The target was a HigA family addiction module antitoxin from an uncultured Roseobacter species.

Target sequence: MIALANPRHPREILSVEFIDKMKLTSKSVADSVFLAEDDIESIIAGTIDFTADLALRLSAFFGTTPDFWTALQQSYDLSLVRGNDRLQAKLGRIVPTMAIDIQRSTPY

Starting minibinder sequence: MSEREAIRRIRETLRDEGPEAADNLKIDLIIEAYHAFREAGEQSAAQDFEERVGSSFQRDLAAAQ

Predicted structure:
Amino acid sequence: MIALANPRHPREILSVEFIDKMKLTSKSVADSVFLAEDDIESIIAGTIDFTADLALRLSAFFGTTPDFWTALQQSYDLSLVRGNDRLQAKLGRIVPTMAIDIQRSTPY
Amino acid sequence: MSEREAIRRIRETLRDEGPEAADNLKIDLIIEAYHAFREAGEQSAAQDFEERVGSSFQRDLAAAQ
């Protein structure tokens, strides 16, 4: 099911769609990926960052591609930023390097 | 759902609803397929589905620019 403008956080996907659905525990996952239980619990609680190191460990354990978890984090981060009007206004003022350096490469 | 149908639905959603909605659909379909393949004991198929659907989406995003 898809909800427009309501992105899913990687910590929720990890907790709900994987750990809970597969009837695992934070401890069993942590042990399997060579982390402390507190590390997994802190990630689910959102008190530490979802890192590339964690993503690779989870991908190996769950059998997803290496990119699955990092792509989830990227999608969530971008959706939050796209909803930030102040940042969007600033982005509109940034001049791309192509507009600065290579204007003649578009002869039209 | 088949890989071809997933790609079609994601592509239609990208056209009609935009990249964020299409990405959300992609994520949901990949997770659904993962569990279906895992329950069937076909974990390598789950990875193949994820890779192919993800790659198709990235190509569609690039083409939309």
């Amino acid at each position: 099911m898809i909800a427009l403008a309501n992105p899913r956080h990687p910590r929720e996907i990890l907790s709900v769609e994987f750990i809970d659905k597969m009837k695992l525990t934070s401890k069993s996952v942590a042990d399997s990926v060579f982390l402390a239980e507190d590390d997994i619990e802190s990630i689910i609680a959102g008190t530490i960052d979802f890192t590339a190191d964690l993503a690779l460990r989870l991908s190996a354990f769950f059998g997803t591609t290496p990119d699955f978890w990092t792509a989830l984090q990227q999608s969530y981060d971008l959706s939050l930023v796209r909803g930030n009007d102040r940042l969007q206004a600033k982005l509109g003022r940034i001049v791309p390097t192509m507009a600065i350096d290579i204007q003649r490469s578009t002869p039209y | 759902m088949s890989e071809r149908e997933a790609i079609r639905r994601i592509r239609e959603t990208l056209r009609d609803e935009g990249p964020e909605a299409a990405d959300n659909l992609k994520i949901d379909l990949i997770i659904e397929a993962y569990h279906a393949f895992r329950e069937a004991g076909e974990q390598s198929a789950a990875q193949d589905f994820e890779e192919r659907v993800g790659s198709s989406f990235q190509r569609d995003l690039a083409a939309a620019q």

Every structure and binding outcome described here was computed rather than measured.

In the first step, the D23M, E51V variant was predicted to perform worse against the target than the starting sequence. On binder helix 2, Asp23 had hydrogen-bonded to target Ser75, which methionine only grazed. On helix 3, Val51 lost the contact that Glu51 had made with target Thr65. Either loss could have mattered, and the start remained the parent sequence.

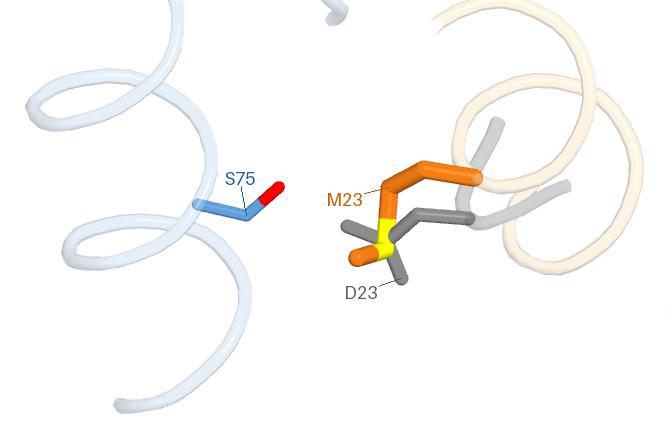
D23M beside target Ser75, with the old side chain gray, the new one orange and target residues blue. Dashes in these pictures mark polar contacts in a single prediction; the discussion ignores those that don't recur across predictions.

For E17R with I30R, the computed call was much worse, and both were dropped. Binder Glu17 had no stable target contact, whereas Ile30 had rested against target Phe68. The variant could not be placed reliably on the target, plausibly because a long, charged arginine disrupted that hydrophobic contact.

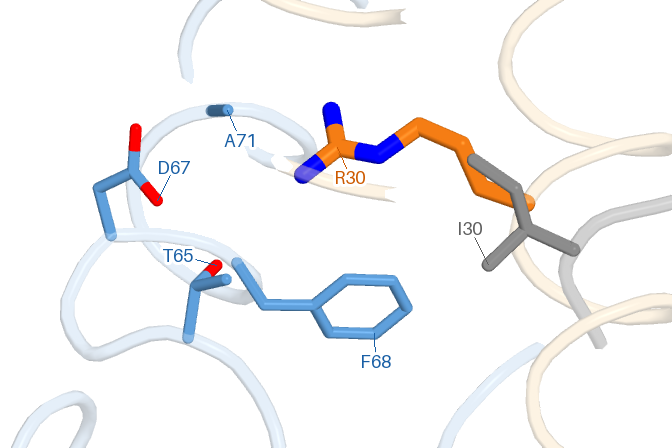
I30R near target Thr65, Asp67, Phe68 and Ala71.

Given N24K and R38K, the binder was expected to bind less well, so neither was kept. Lys38 preserved the arginine's contact with target Met22, and Lys24, like the asparagine, only skimmed the target loop around Asn6 and Arg8. A positive charge near Arg8 may have been unfavorable, but the contacts offered no clear explanation.

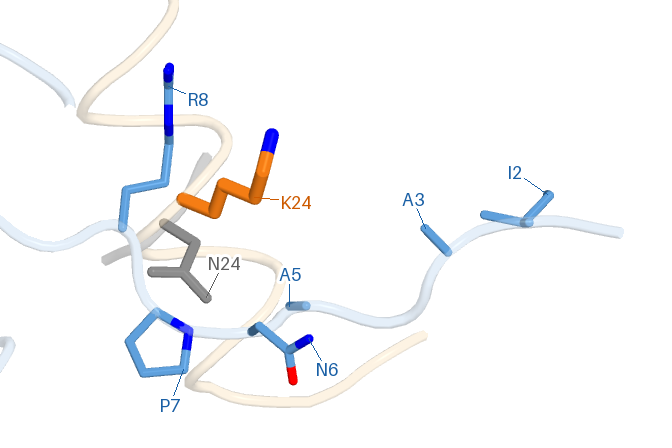
N24K beside target Ala5, Asn6, Pro7 and Arg8.

The Y34L, H35D variant was assessed next, and its modelled binding was far weaker than that of the parent sequence. Binder Tyr34 had nestled among target Phe18, Phe62 and Thr64, hydrogen-bonding to the Phe62 backbone. Binder His35 had bonded to the backbone of target Glu17 and leaned on Lys21 and Met22. No dependable binding mode emerged, and the pair was discarded. Leucine lacks tyrosine's ring and hydroxyl, and aspartate may have been repelled by Glu17.

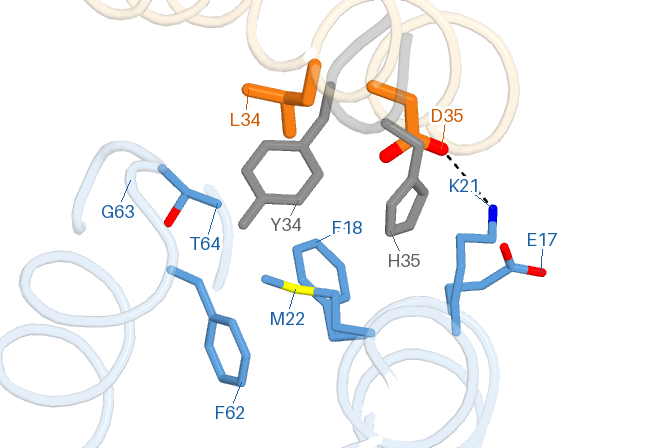
Y34L and H35D among target Glu17, Phe18, Lys21, Met22 and Phe62.

With Y34F and E50Q introduced, binding was predicted to weaken, and the parent sequence stood. Phe34 retained the ring contacts but, lacking a hydroxyl, lost the hydrogen bond to the backbone of target Phe62. Gln50 kept the glutamate's bonds to target Thr65 and its contact with Phe68. The missing hydroxyl was a likely cause, although removing the charge at position 50 could also have contributed.

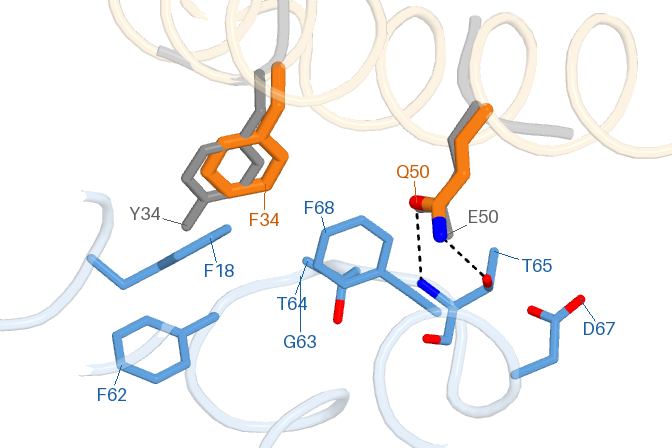
Y34F and E50Q with target Phe18, Phe62, Thr65 and Phe68.

Against the target, the Q47T, E51A variant performed on par with the parent sequence in the prediction and was not adopted. Thr47 still hydrogen-bonded to the backbone of target Gly63, though it gave up the glutamine's packing against Gly63 and Thr64. Ala51 scarcely reached target Thr65. Some packing along this part of helix 3 therefore appeared dispensable.

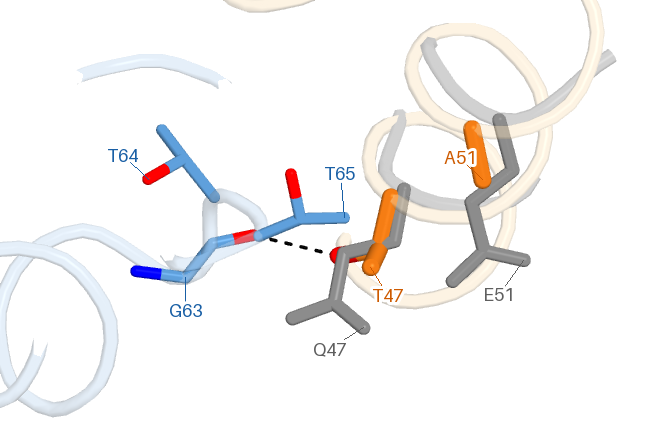
Q47T and E51A beside target Gly63, Thr64 and Thr65.

L25Y with R38Q drew a computed call of no difference, leaving the parent sequence unchanged. Tyr25 reached target Leu4, where the binder's leucine had made no lasting contact, while Gln38 largely withdrew from target Met22. The gain and loss may have cancelled, or neither may have mattered much.

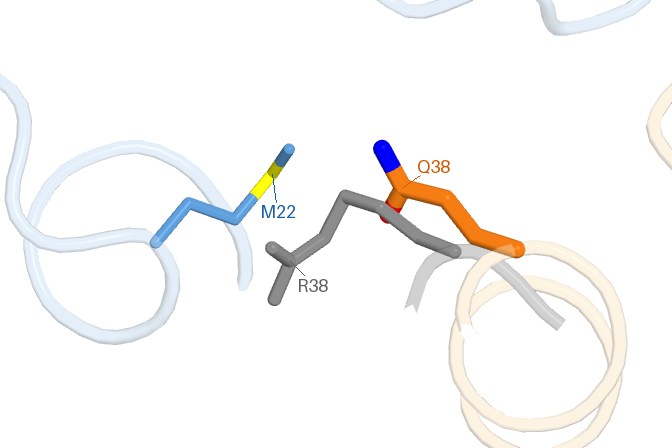
R38Q next to target Met22.

A binder given I27V and H35E was expected to bind worse, and the pair was set aside. Val27 maintained contact with target Leu72. Glu35 formed a salt bridge with target Lys21, but lost the histidine's backbone hydrogen bond and put a negative charge near target Glu17. Binder Tyr34 also lost its hold on target Phe18 and Phe62. The new salt bridge apparently could not repay the disruption around it.

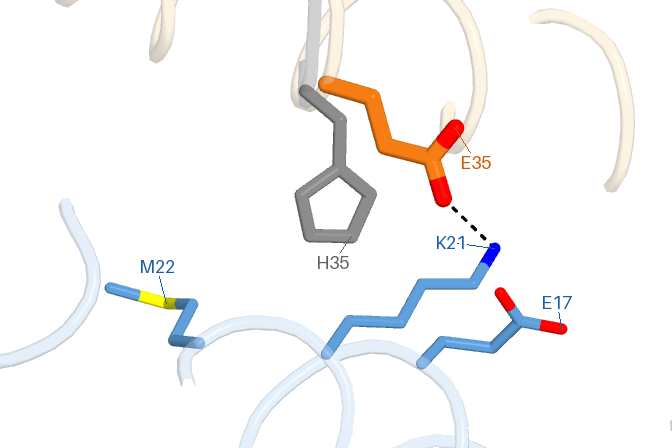
H35E among target Glu17, Lys21 and Met22.

The next step assessed E20S with E42Q, and predicted binding was stronger than that of the parent sequence. Near the beginning of helix 2, Glu20 had lain against target Ser79, whereas Ser20 lightly brushed Ser79 and Arg82. Binder loop position 42 made no persistent contact in either form. A shorter residue may have fitted position 20 better, but the contacts did not explain the gain. Both substitutions were carried forward.

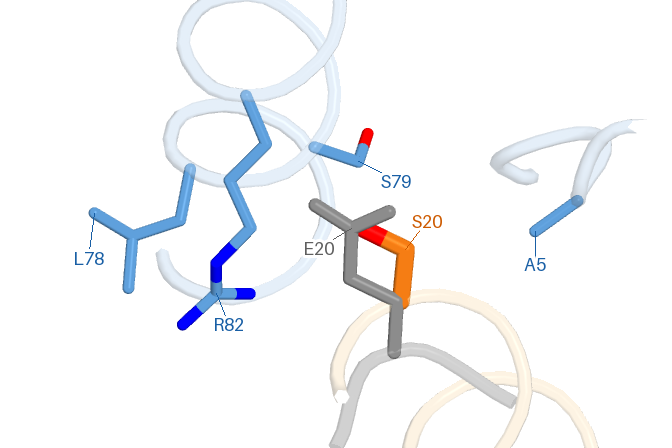
E20S near target Ala5, Leu78, Ser79 and Arg82.

When I31F and H35Q were introduced, modelled binding weakened sharply, and neither was retained. Binder Ile31 had sat against target Ile13 and Glu17, one helical turn from His35 and its backbone hydrogen bond. The variant had no trustworthy placement. Phenylalanine may have been too bulky, or glutamine a poor replacement for the histidine ring.

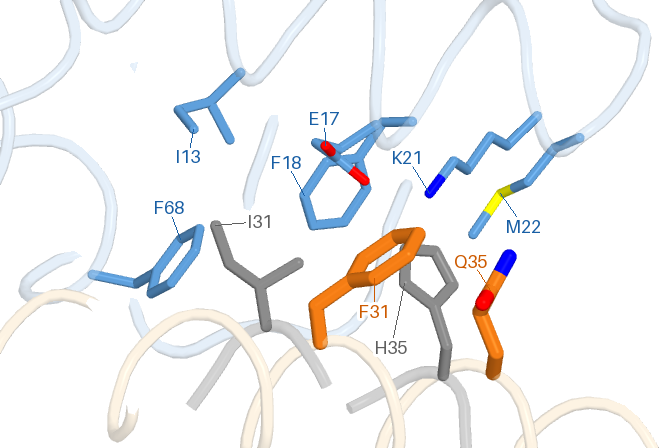
I31F and H35Q with target Ile13, Glu17, Phe18, Lys21 and Met22.

The N24S, E51R variant was predicted to perform better against the target than the parent sequence. In that parent, Asn24 had hydrogen-bonded to the backbone of target Asn6; Ser24 bonded to that of Leu4 instead. Arg51 kept only a glancing contact with target Thr65, and binder Ile31 exchanged target Ile13 for Phe18. A small hydroxyl side chain may have suited the target loop, although the two effects could not be separated. Both substitutions entered the parent sequence.

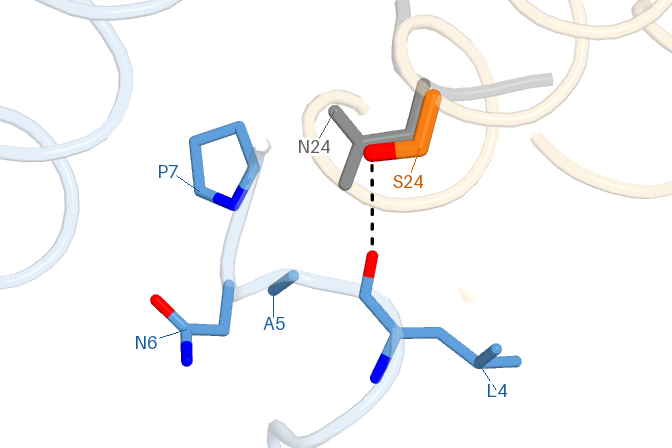
N24S beside target Leu4, Ala5, Asn6 and Pro7.

For H35Y with A46G, the computed call was far worse, and both were rejected. Binder Ala46 had no regular target partner, while His35 had engaged target Glu17, Lys21 and Met22. With no convincing complex to inspect, the cause remained uncertain: tyrosine may have crowded the histidine's site, and flexible glycine may have destabilized helix 3.

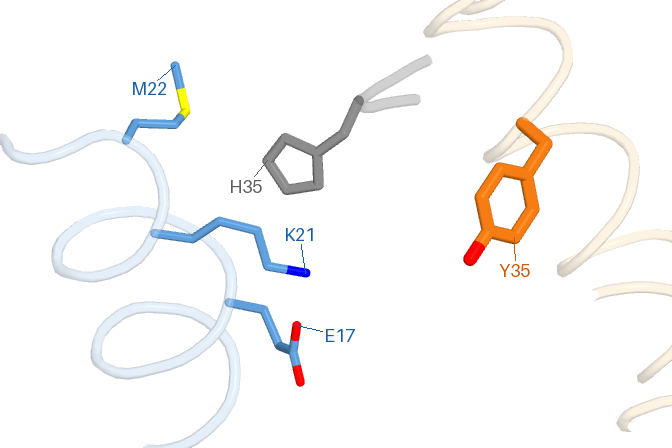
H35Y overlaid on the earlier design's pose, with target Glu17, Lys21 and Met22.

Given S20D and I27T, the binder was expected to bind the target better. Where Ser20 had made only light contacts, Asp20 settled against target Pro7 and Ser79 and formed a salt bridge with Arg82. Binder Asp23 also gained contact with Pro7, and Thr27 preserved the isoleucine's contact with target Leu72. Aspartate plausibly positioned its charge better than the original, longer glutamate, though Thr27 may have shared the credit. Both substitutions were carried forward.

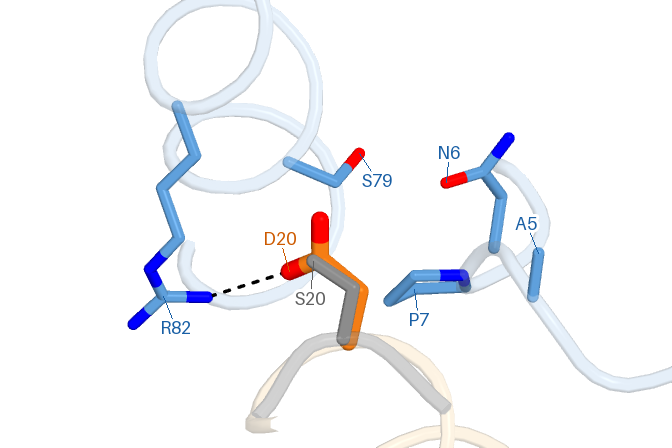
S20D with target Pro7, Ser79 and Arg82.

The P19Q, D23F variant came next, and its predicted binding was much weaker than that of the parent sequence. Gln19 touched target Arg82 as proline had. Phe23 spread across target Pro7, Ala71, Leu72 and Ser75 but forfeited the hydrogen bond to Ser75. Elsewhere, binder Asp20 lost target Ser79, and binder Tyr34 lost target Phe18 and its bond to Phe62. The bulky ring may have shifted the helix, gaining local contacts at the expense of distant ones. Neither substitution was kept.

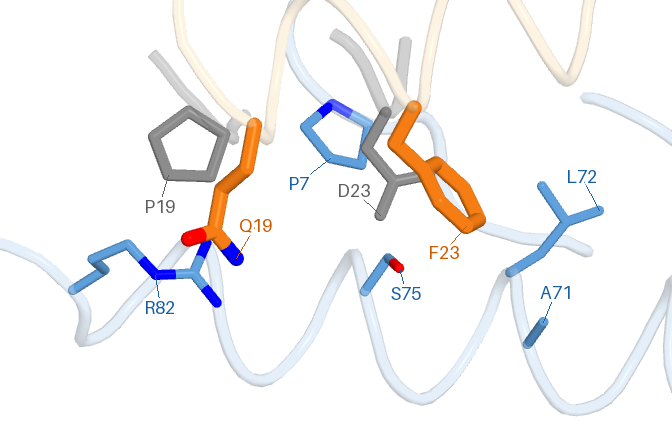
D23F and P19Q with target Pro7, Ala71, Leu72, Ser75 and Arg82.

Introducing I31N and Q47S was predicted to weaken binding greatly, so the parent sequence stayed. Binder Ile31 had fitted against target Glu17, Phe18 and Phe68, and binder Gln47 against the target loop from Gly63 to Thr65. The variant's position on the target was unresolved. Since position 47 had tolerated threonine, a polar asparagine beside two aromatic rings seemed the likelier problem.

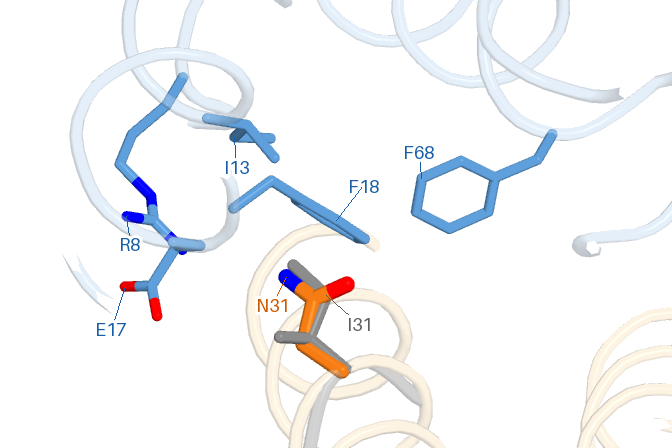
I31N overlaid on the earlier design's pose, with target Ile13, Glu17, Phe18 and Phe68.

Against the target, the D28E, E50F variant performed far worse than the parent sequence in the model and was dropped. Glu28 kept the salt bridge to target Arg8, but its extra length brought its charge close to target Glu17. Phe50 lay against target Thr65, Asp67 and Phe68, yet could not replace the glutamate's hydrogen bonds to Thr65. Repulsion and lost bonding may both have contributed.

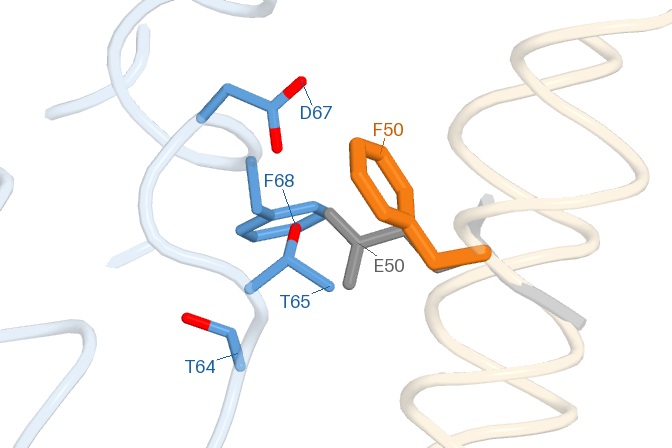
E50F near target Thr64, Thr65, Asp67 and Phe68.

D23S with S24D received a computed call of much worse, and neither was adopted. Ser23 lost the hydrogen bond to target Ser75 and the contact with Pro7. Ser24 had by then been resting against target Asn6, whereas Asp24 only skirted that loop, forming no salt bridge with Arg8. Every variant lacking binder Asp23 had fared worse, suggesting that its hydrogen bond mattered, although it was never replaced alone.

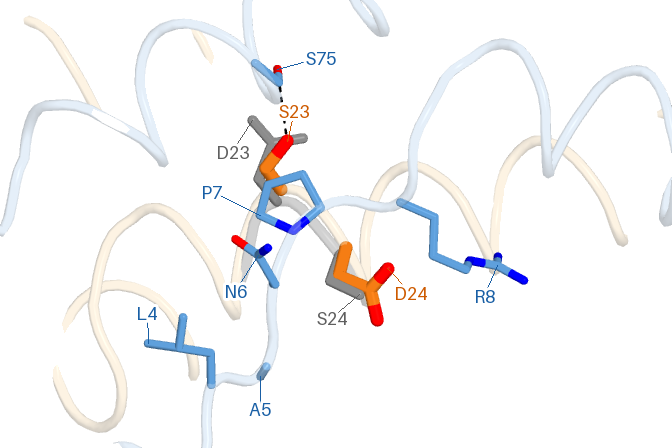
S24D and D23S beside target Asn6, Pro7, Arg8 and Ser75.

The best design overall carried E20D, N24S, I27T, E42Q and E51R relative to the start. It was predicted to bind far better than the starting sequence, with a confidently modelled interface.

Final sequence: MSEREAIRRIRETLRDEGPDAADSLKTDLIIEAYHAFREAGQQSAAQDFERRVGSSFQRDLAAAQ

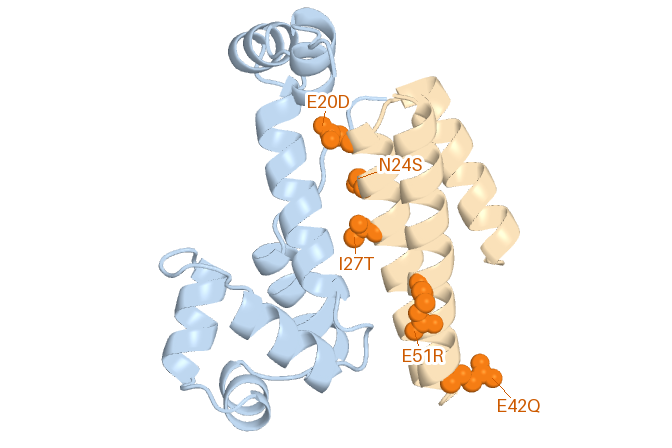
The final complex, with the target pale blue, the binder pale orange and side chains that differ from the start as orange spheres.

The predictions favored a binder whose helix 2 presented aliphatic Ile30 and Ile31 to the target's aromatic patch at Phe68 and Phe18. Beside them, they favored Tyr34, with both its ring and its hydroxyl at target Phe62, and His35 at target Glu17, Lys21 and Met22. Short acidic side chains suited binder positions 20, 23 and 28, facing target Arg82, Ser75 and Arg8 respectively, and a small, neutral serine suited position 24. On helix 3, the preferred residues were polar ones, Gln43, Gln47 and Glu50, that hydrogen-bonded to the target backbone from Phe62 to Thr65. Binder positions 27, 38 and 51 appeared more forgiving.

Because substitutions came in pairs, these preferences remained inferences. The patterns to avoid were charged or polar residues at binder positions 30 and 31, larger aromatic rings at 23, 31 and 35, negative charge close to target Glu17, and extra packing bought at the cost of an existing hydrogen bond.